# Side-chain replacements in a nanobody against a MaoC-like dehydratase protein

This site asks a binder to cover exposed hydrophobic side chains while accommodating the polar and charged groups between them, which are costly to take out of water. The target is the N-terminal of MaoC-like dehydratase domain-containing protein from Betaproteobacteria. All structures and binding effects here are computed, so experiments might show otherwise.

Target sequence: MRERDPARVDPVRMIECAYDVPTYLDYASVVSKDPQTLGLRKLESDNPFLYEYELATPIQVFGLETRRIAMASGALLAALDDVKPQTIAERLKIEEPIRDDAFKYMAMRVVHHTLEQVSGVKETINTVISLEVSTVITHPGKVLAGCSYRVNTF

Starting nanobody: DVQLVESGGGLVQAGGSLRLSCAASGFTFPPPISYWGRQAPGKGREWVSGIDVILGITAYASSVKGRFTISRDNAKNTLYLQMNNLKPEDTALYYCARSATYEILEDDDYWGQGTQVTVSS

Predicted structure:
Amino acid sequence: MRERDPARVDPVRMIECAYDVPTYLDYASVVSKDPQTLGLRKLESDNPFLYEYELATPIQVFGLETRRIAMASGALLAALDDVKPQTIAERLKIEEPIRDDAFKYMAMRVVHHTLEQVSGVKETINTVISLEVSTVITHPGKVLAGCSYRVNTF
Amino acid sequence: DVQLVESGGGLVQAGGSLRLSCAASGFTFPPPISYWGRQAPGKGREWVSGIDVILGITAYASSVKGRFTISRDNAKNTLYLQMNNLKPEDTALYYCARSATYEILEDDDYWGQGTQVTVSS
């Protein structure tokens, strides 16, 4: 079920790539401006582009429980404790990480991809929706896993 | 090939203004974060300002907030930094960067070569 109304969005389904880009953008706009209307409490973050929130009630995603989510450029992610990123990547069927070394993990799998030519104006709209698993230096010991909803024009 | 080309630097008196530009090309997938960094002589790299390419949400280092404004022209794939009320402390090599992750100042980010800004007292 597709709900453009941000108050009807289920963050678990968004984290699982069950929505589309317009729905993500509407939701993200409300989260950034007025998160308490969606039951979210803004947390302090040392990362200027990882906007962190606490949910009033824990959620279950990818076989783990958490009350922490993060919004980033085009993404909604769960912040997961006590798990290796490789374990989550296996659950999400991500076969090869982009980076897997002593300092950083990053992996993704595209679940929806379209390329659309805009009639009459030589532009291509590129839509990519992906499952992601990553670590960040500002959140030691945590795994960020969820979905990105991205569009560009070229 | 990915390219980031900065321009708009120069010499300006304290209290003056400059507008920096960064033209980008060669990206296949959208990088989530576009940002400006700077490096003064004898100092480490410092994050200045960034913009979420998709949401248009901006962030600023406390040292420049209220004086600098980041913006983007999607049609030109160009990032801008409007710098007002410049101070001698703003003297640095300014460079633009694009990140495919949720972090800034990473060694494997895409970096431009930089444009020099010098603010005289």
């Amino acid at each position: 079920m597709r709900e453009r109304d941000p108050a009807r969005v289920d963050p678990v389904r968004m984290i699982e790539c069950a929505y589309d880009v317009p729905t993500y953008l509407d939701y993200a706009s409300v989260v950034s401006k007025d998160p308490q209307t969606l039951g979210l409490r803004k947390l302090e973050s040392d990362n200027p582009f990882l906007y962190e929130y606490e949910l009033a009630t824990p959620i279950q995603v990818f076989g783990l429980e958490t009350r922490r989510i993060a919004m980033a450029s085009g993404a909604l992610l769960a912040a997961l404790d006590d798990v290796k990123p490789q374990t989550i990547a296996e659950r999400l069927k991500i076969e090869e990480p982009i980076r897997d070394d002593a300092f950083k993990y990053m992996a993704m799998r595209v679940v929806h991809h379209t390329l659309e030519q805009v009639s009459g104006v030589k532009e291509t709209i590129n839509t990519v929706i992906s499952l992601e698993v990553s670590t960040v230096i500002t959140h030691p010991g945590k795994v960020l896993a969820g979905c990105s909803y991205r569009v560009n024009t070229f | 090939d990915v390219q980031l080309v900065e321009s708009g630097g120069g010499l300006v008196q304290a209290g003056g203004s400059l507008r920096l530009s960064c033209a980008a090309s060669g990206f296949t997938f959208p990088p989530p974060i576009s940002y400006w960094g700077r490096q003064a002589p004898g100092k480490g790299r410092e994050w200045v300002s960034g913009i979420d390419v998709i949401l248009g949400i901006t962030a600023y280092a406390s040292s420049v907030k209220g004086r600098f404004t980041i913006s983007r022209d999607n049609a030109k794939n160009t990032l801008y930094l409007q710098m007002n009320n410049l101070k001698p402390e703003d003297t640095a090599l300014y460079y633009c960067a694009r990140s495919a992750t949720y972090e800034i100042l990473e060694d494997d980010d895409y970096w431009g070569q930089g444009t020099q800004v010098t603010v005289s007292s």

Numbering is sequential along each chain and follows no antibody scheme. Each mutant is compared with the parent sequence, the best design up to that point.

## 1. Positions 32 and 102

Predicted affinity is about unchanged after replacing proline 32 with glutamine and tyrosine 102 with tryptophan. Gln32 hydrogen-bonds to target Ser73, while Trp102 trades hydrogen bonds to target Glu132 and Arg150 for contact with Leu50 and Ala75. Gains and losses may cancel, and the parent sequence stays.

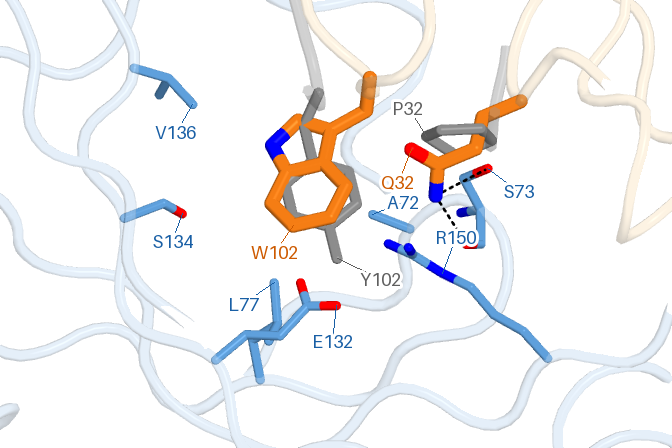
Tyrosine 102 to tryptophan and proline 32 to glutamine, old side chains gray and new orange, with target Ser73, Glu132 and Arg150 in blue. Here and below, any dashes link polar atoms that lie close in one sampled model; only those that persist from model to model count as bonds in the text.

## 2. Position 33

Isoleucine 33 to proline gives a far worse predicted binder. Ile33, in CDR1, rests against target Phe49, whereas the mutant cannot be placed reliably. Proline may remove that contact or distort the backbone.

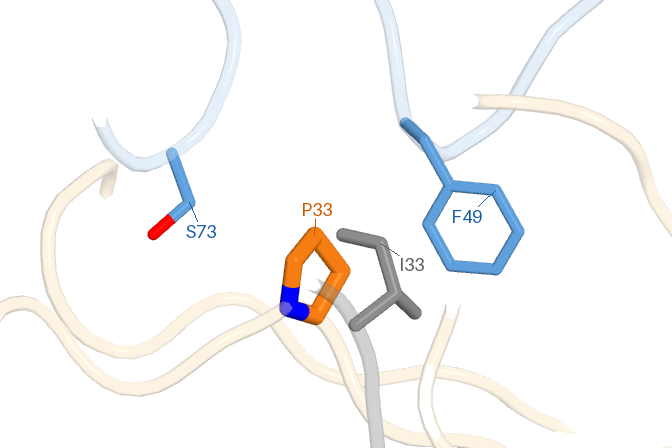
Isoleucine 33 to proline, with target Phe49 and Ser73.

## 3. Positions 102 and 106

This mutant combines tyrosine 102 to proline with glutamate 106 to aspartate, and its modelled binding is stronger. Pro102 keeps the backbone hydrogen bond to target Asn47 and lies against Phe49, Leu50 and Ala72. Asp106 forms salt bridges with target Arg99 and Lys104, where glutamate only grazed the surface. Either CDR3 replacement could be responsible, and both are carried forward.

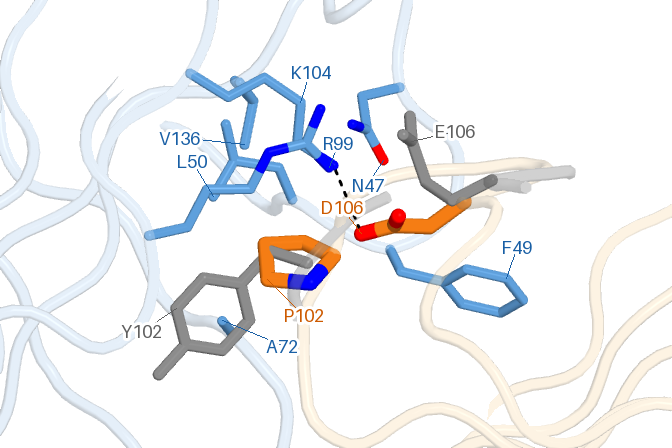
Tyrosine 102 to proline and glutamate 106 to aspartate, with target Phe49, Arg99 and Lys104.

## 4. Positions 52 and 54

For this binder, changing aspartate 52 to leucine and isoleucine 54 to asparagine greatly hinders predicted binding. In the parent sequence, Asp52 hydrogen-bonds to target Ser73 and Ile54 covers target Gly74. Swapping the polar and hydrophobic character of these CDR2 positions leaves no convincing complex.

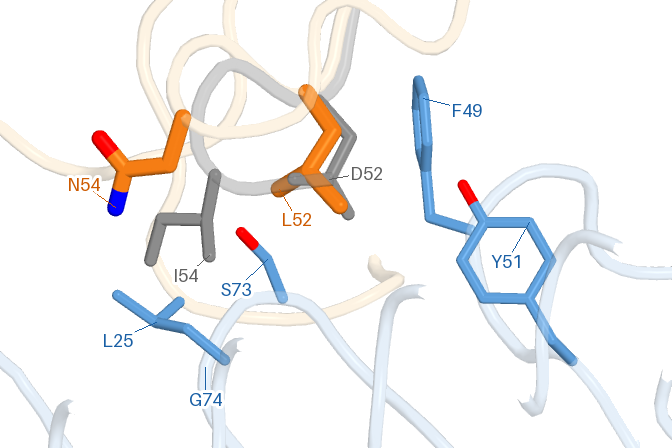
Aspartate 52 to leucine and isoleucine 54 to asparagine, overlaid on the earlier pose, with target Ser73 and Gly74.

## 5. Position 100

With alanine 100 changed to aspartate, the nanobody is expected to bind better. Alanine engages target Arg150 through its backbone, whereas aspartate forms a salt bridge with it, a plausible source of the gain. Binder Leu55 also reaches target Met71. Asp100 is kept.

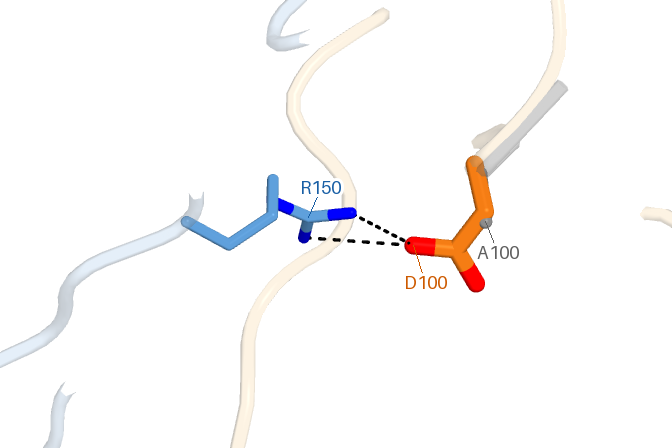
Alanine 100 to aspartate, with target Arg150.

## 6. Positions 29 and 102

For phenylalanine 29 to serine with proline 102 to tyrosine, the computed verdict is unfavorable. Phe29 spans target Val128, Arg150, Val151 and Asn152, while serine finds no lasting partner. Tyr102 recovers its hydrogen bonds to target Glu132 and Arg150, but the pair still falls short.

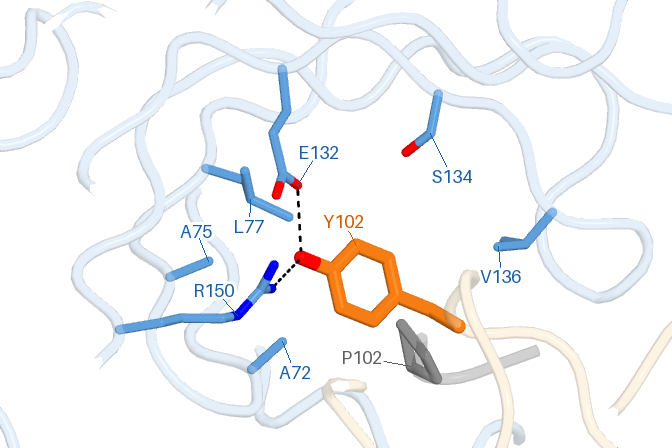
Proline 102 to tyrosine, with target Leu77, Glu132 and Arg150.

## 7. Position 52

Predicted affinity drops sharply after changing aspartate 52 to histidine. Asp52 fits against target Phe49 and Ser73, hydrogen-bonding to the latter, and the mutant has no dependable binding mode. The ring may be too bulky here, or the lost charge may matter.

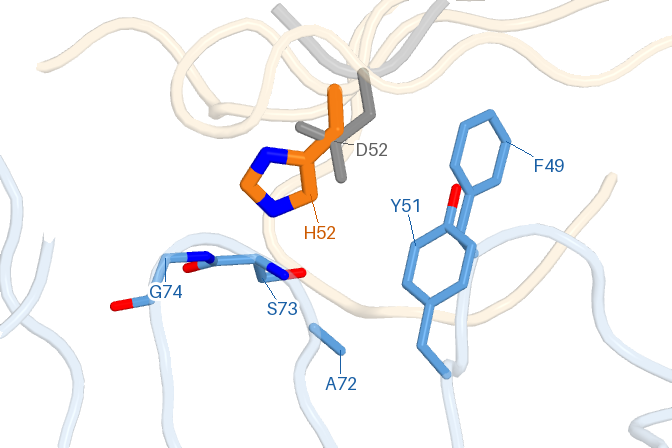
Aspartate 52 to histidine, with target Phe49, Tyr51 and Ser73.

## 8. Positions 56, 57, 101 and 107

Glycine 56 to aspartate, isoleucine 57 to methionine, threonine 101 to aspartate and aspartate 107 to glutamate together give a better predicted binder. Asp56 stays unengaged, Met57 preserves contact with target Tyr51, and Glu107 brushes target Arg99. Asp101 gains a salt bridge to target Lys104 as binder Asp106 loses its own. Added negative charge may suit this basic patch, though no replacement is isolated. All four are carried forward.

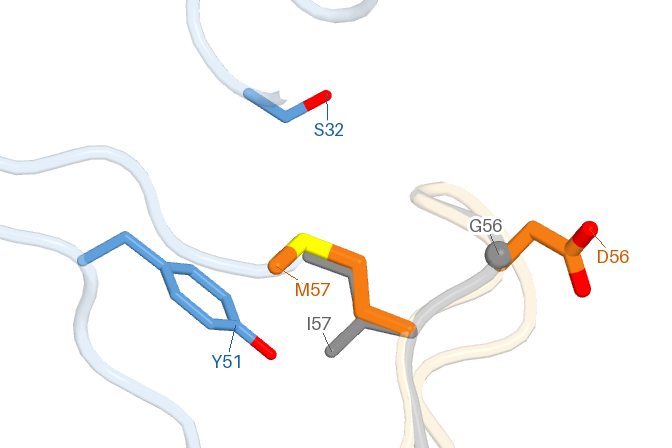
Isoleucine 57 to methionine and glycine 56 to aspartate, with target Ser32 and Tyr51.

## 9. Position 29

Here the replacement is phenylalanine 29 to serine alone, and modelled binding is weaker. The ring covers target Val128 and the strand from Arg150 to Asn152, while serine only skims Asn126 and Asn152. Lost burial of this surface is the likely cost.

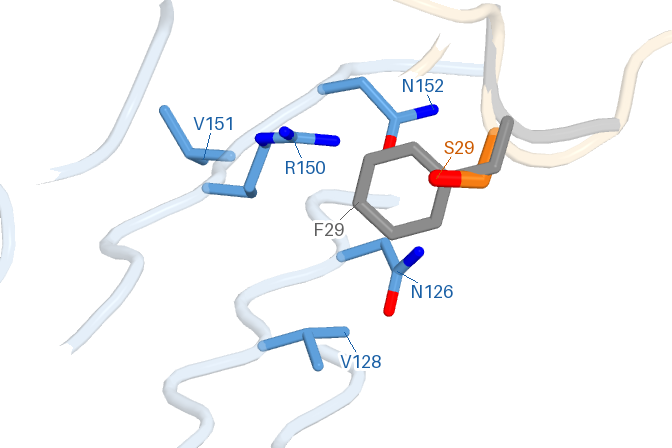
Phenylalanine 29 to serine, with target Val128, Arg150 and Asn152.

## 10. Positions 29 and 102

In the current parent sequence, phenylalanine 29 to serine plus proline 102 to tyrosine severely hinders predicted binding. Ser29 again makes only glancing contact. Tyr102 extends to target Leu77, Val136 and Leu144 and hydrogen-bonds to Ser134, but binder Asp101 loses its bridge to target Lys104. The drop exceeds that from serine alone, suggesting that proline suits this loop better despite tyrosine's longer reach.

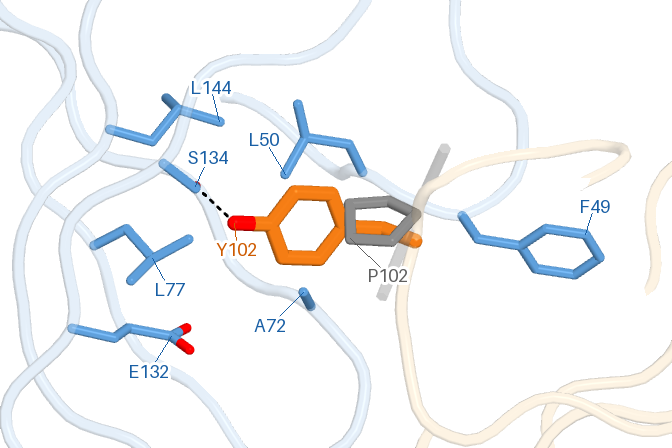
Proline 102 to tyrosine, with target Leu77, Ser134 and Leu144.

## 11. Positions 33, 51, 55 and 104

Given isoleucine 33 to aspartate, isoleucine 51 to leucine, leucine 55 to aspartate and isoleucine 104 to valine, the nanobody is expected to bind far worse. Ile33 and Ile104 flank target Phe49, which Ile51 hardly reaches, and Leu55 meets target Tyr51 and Met71. The mutant has no reliable placement, perhaps because carboxylates are costly to bury against these hydrophobic surfaces.

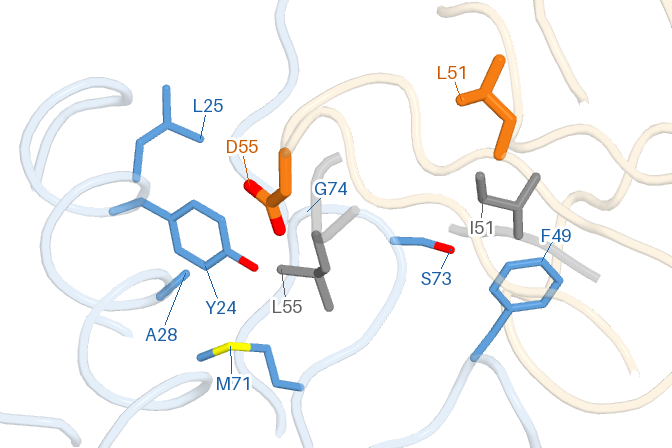
Leucine 55 to aspartate and isoleucine 51 to leucine, with target Phe49 and Met71.

## 12. Positions 102 and 103

For proline 102 to tyrosine with glutamate 103 to glycine, the prediction is strongly unfavorable. Glu103 forms a salt bridge with target Lys104 and hydrogen-bonds to the backbone of Ile137, while glycine merely grazes Val136. Tyr102 gains a hydrogen bond to target Glu132. Besides losing the glutamate's anchoring, the loop probably becomes more flexible.

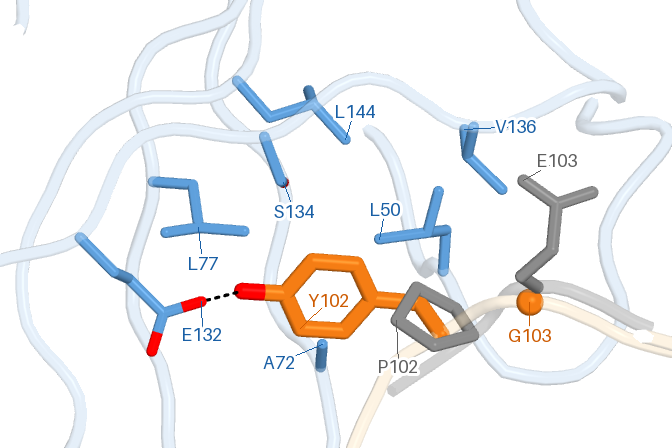
Proline 102 to tyrosine and glutamate 103 to glycine, with target Glu132 and Val136.

## 13. Positions 52 and 103

Computed affinity is greatly reduced after changing aspartate 52 to methionine and glutamate 103 to tryptophan. Larger, uncharged side chains displace the carboxylates that engaged target Ser73, Lys104 and Ile137. No trustworthy complex emerges, and either replacement could be responsible.

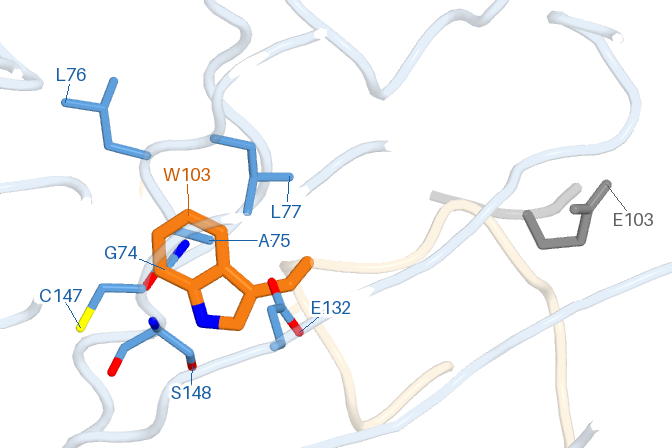
Glutamate 103 to tryptophan, overlaid on the earlier pose, with target Ala75, Leu77 and Glu132.

## 14. Positions 35 and 106

Tyrosine 35 to arginine with aspartate 106 to glutamate makes a much worse predicted binder. Arg35 meets target Phe49, where tyrosine had no stable contact, and Glu106 loses aspartate's salt bridge to target Arg99. Both the missing bridge and a charge beside the hydrophobic patch could contribute.

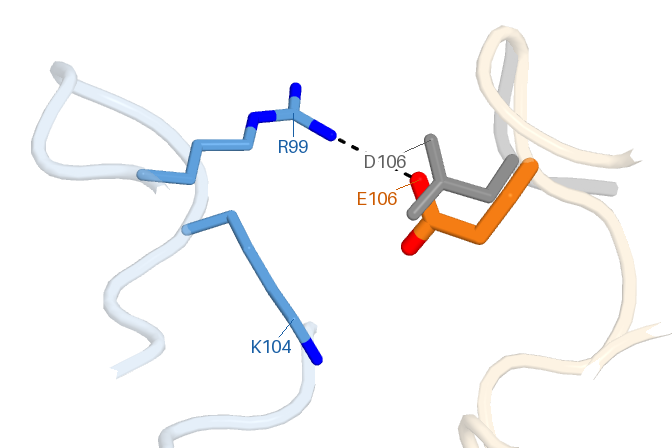
Aspartate 106 to glutamate, with target Arg99 and Lys104.

## 15. Positions 29 and 51

This mutant pairs phenylalanine 29 to asparagine with isoleucine 51 to leucine, and its modelled binding is far weaker. Of the ring's partners, Asn29 retains only target Asn152. Leu51 loses a faint contact with target Phe49, which binder Tyr35 now meets. This fits a need for bulk at position 29, although Leu51 may share the cost.

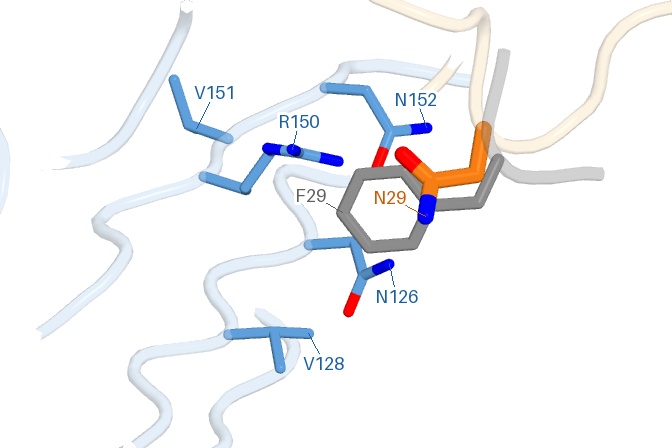
Phenylalanine 29 to asparagine, with target Val128, Arg150 and Asn152.

## 16. Position 32

For this binder, proline 32 to asparagine hinders predicted binding. Asn32 hydrogen-bonds to the backbone of target Ser73 but gives up proline's contact with Arg150, and binder Asp52 loses its hydrogen bond to Ser73. Glutamine was tolerated alongside Trp102 in an earlier background, so proline may not be indispensable.

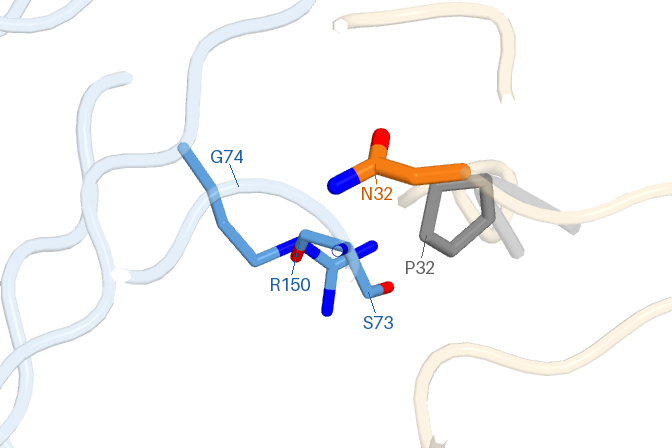
Proline 32 to asparagine, with target Ser73, Gly74 and Arg150.

## 17. Positions 30 and 50

Given proline 30 to glutamine and glycine 50 to isoleucine, the nanobody is expected to bind far worse. Pro30 and Gly50 only brush target Asn152 and Phe49, respectively, and the mutant cannot be positioned with confidence. The contacts do not explain so large a loss, though crowding or altered loop shape might.

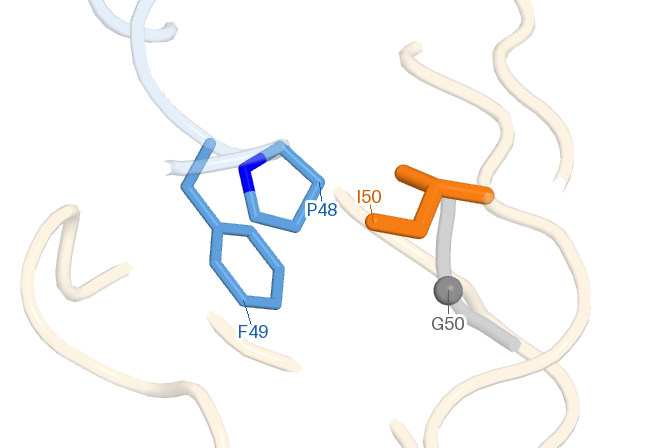
Glycine 50 to isoleucine, with target Pro48 and Phe49.

## 18. Positions 55 and 103

For leucine 55 to tyrosine with glutamate 103 to aspartate, the computed verdict is favorable. Tyr55 keeps leucine's contacts with target Tyr51 and Met71, extends to Tyr24, Ala28 and Ala72, and hydrogen-bonds to Tyr24 and the backbones of Ala72 and Gly74. Asp103 preserves glutamate's interactions, while binder Asp52 loses its hydrogen bond to target Ser73. The new contacts cluster around Tyr55, but the replacements are not tested separately. Both are kept.

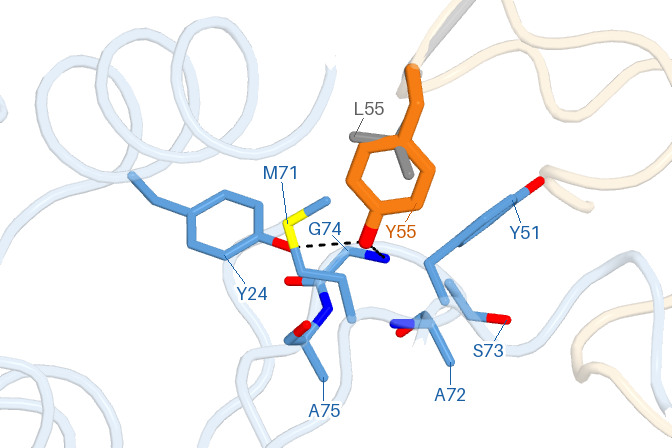
Leucine 55 to tyrosine, with target Tyr24, Tyr51, Met71 and Ala72.

## What the predictions favor

Mutant 18 is the best design overall, predicted to bind far better than the starting nanobody. It carries Tyr55, Asp56, Met57, Asp100, Asp101, Pro102, Asp103, Asp106 and Glu107.

Final sequence: DVQLVESGGGLVQAGGSLRLSCAASGFTFPPPISYWGRQAPGKGREWVSGIDVIYDMTAYASSVKGRFTISRDNAKNTLYLQMNNLKPEDTALYYCARSDDPDILDEDDYWGQGTQVTVSS

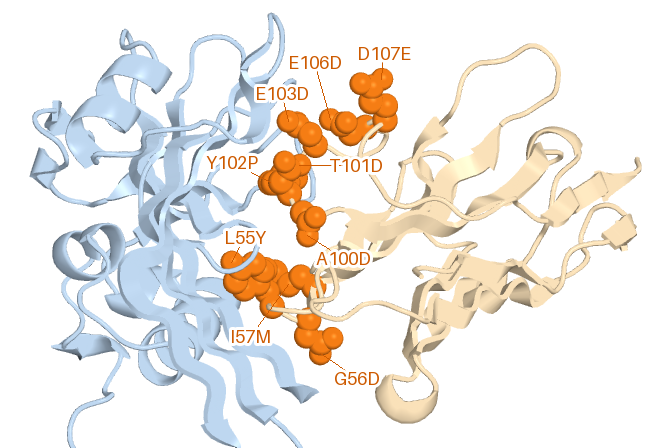
The final complex, target pale blue and binder pale orange, with side chains that differ from the start as orange spheres.

The predictions favor hydrophobic cover for target Phe49, supplied by binder Ile33, Trp47, Pro102 and Ile104. They also favor aromatic side chains elsewhere on the binder: Phe29 over the target strand around Val151, and Tyr55, which combines burial with hydrogen bonding near target Tyr24.

The preferred CDR3 is acidic, with Asp101 and Asp103 pairing with target Lys104, and Asp106 and Asp108 with target Arg99. Binder Asp100 is also favored, although the final model shows a backbone hydrogen bond to target Ser73 in place of its salt bridge.

On the binder, the predictions argue against small polar residues at 29, asparagine at 32, proline at 33 and larger side chains at 52. Combined replacements also caution against charges facing the hydrophobic patches, bulk at 50, tyrosine at 102 and loss of the carboxylate at 103.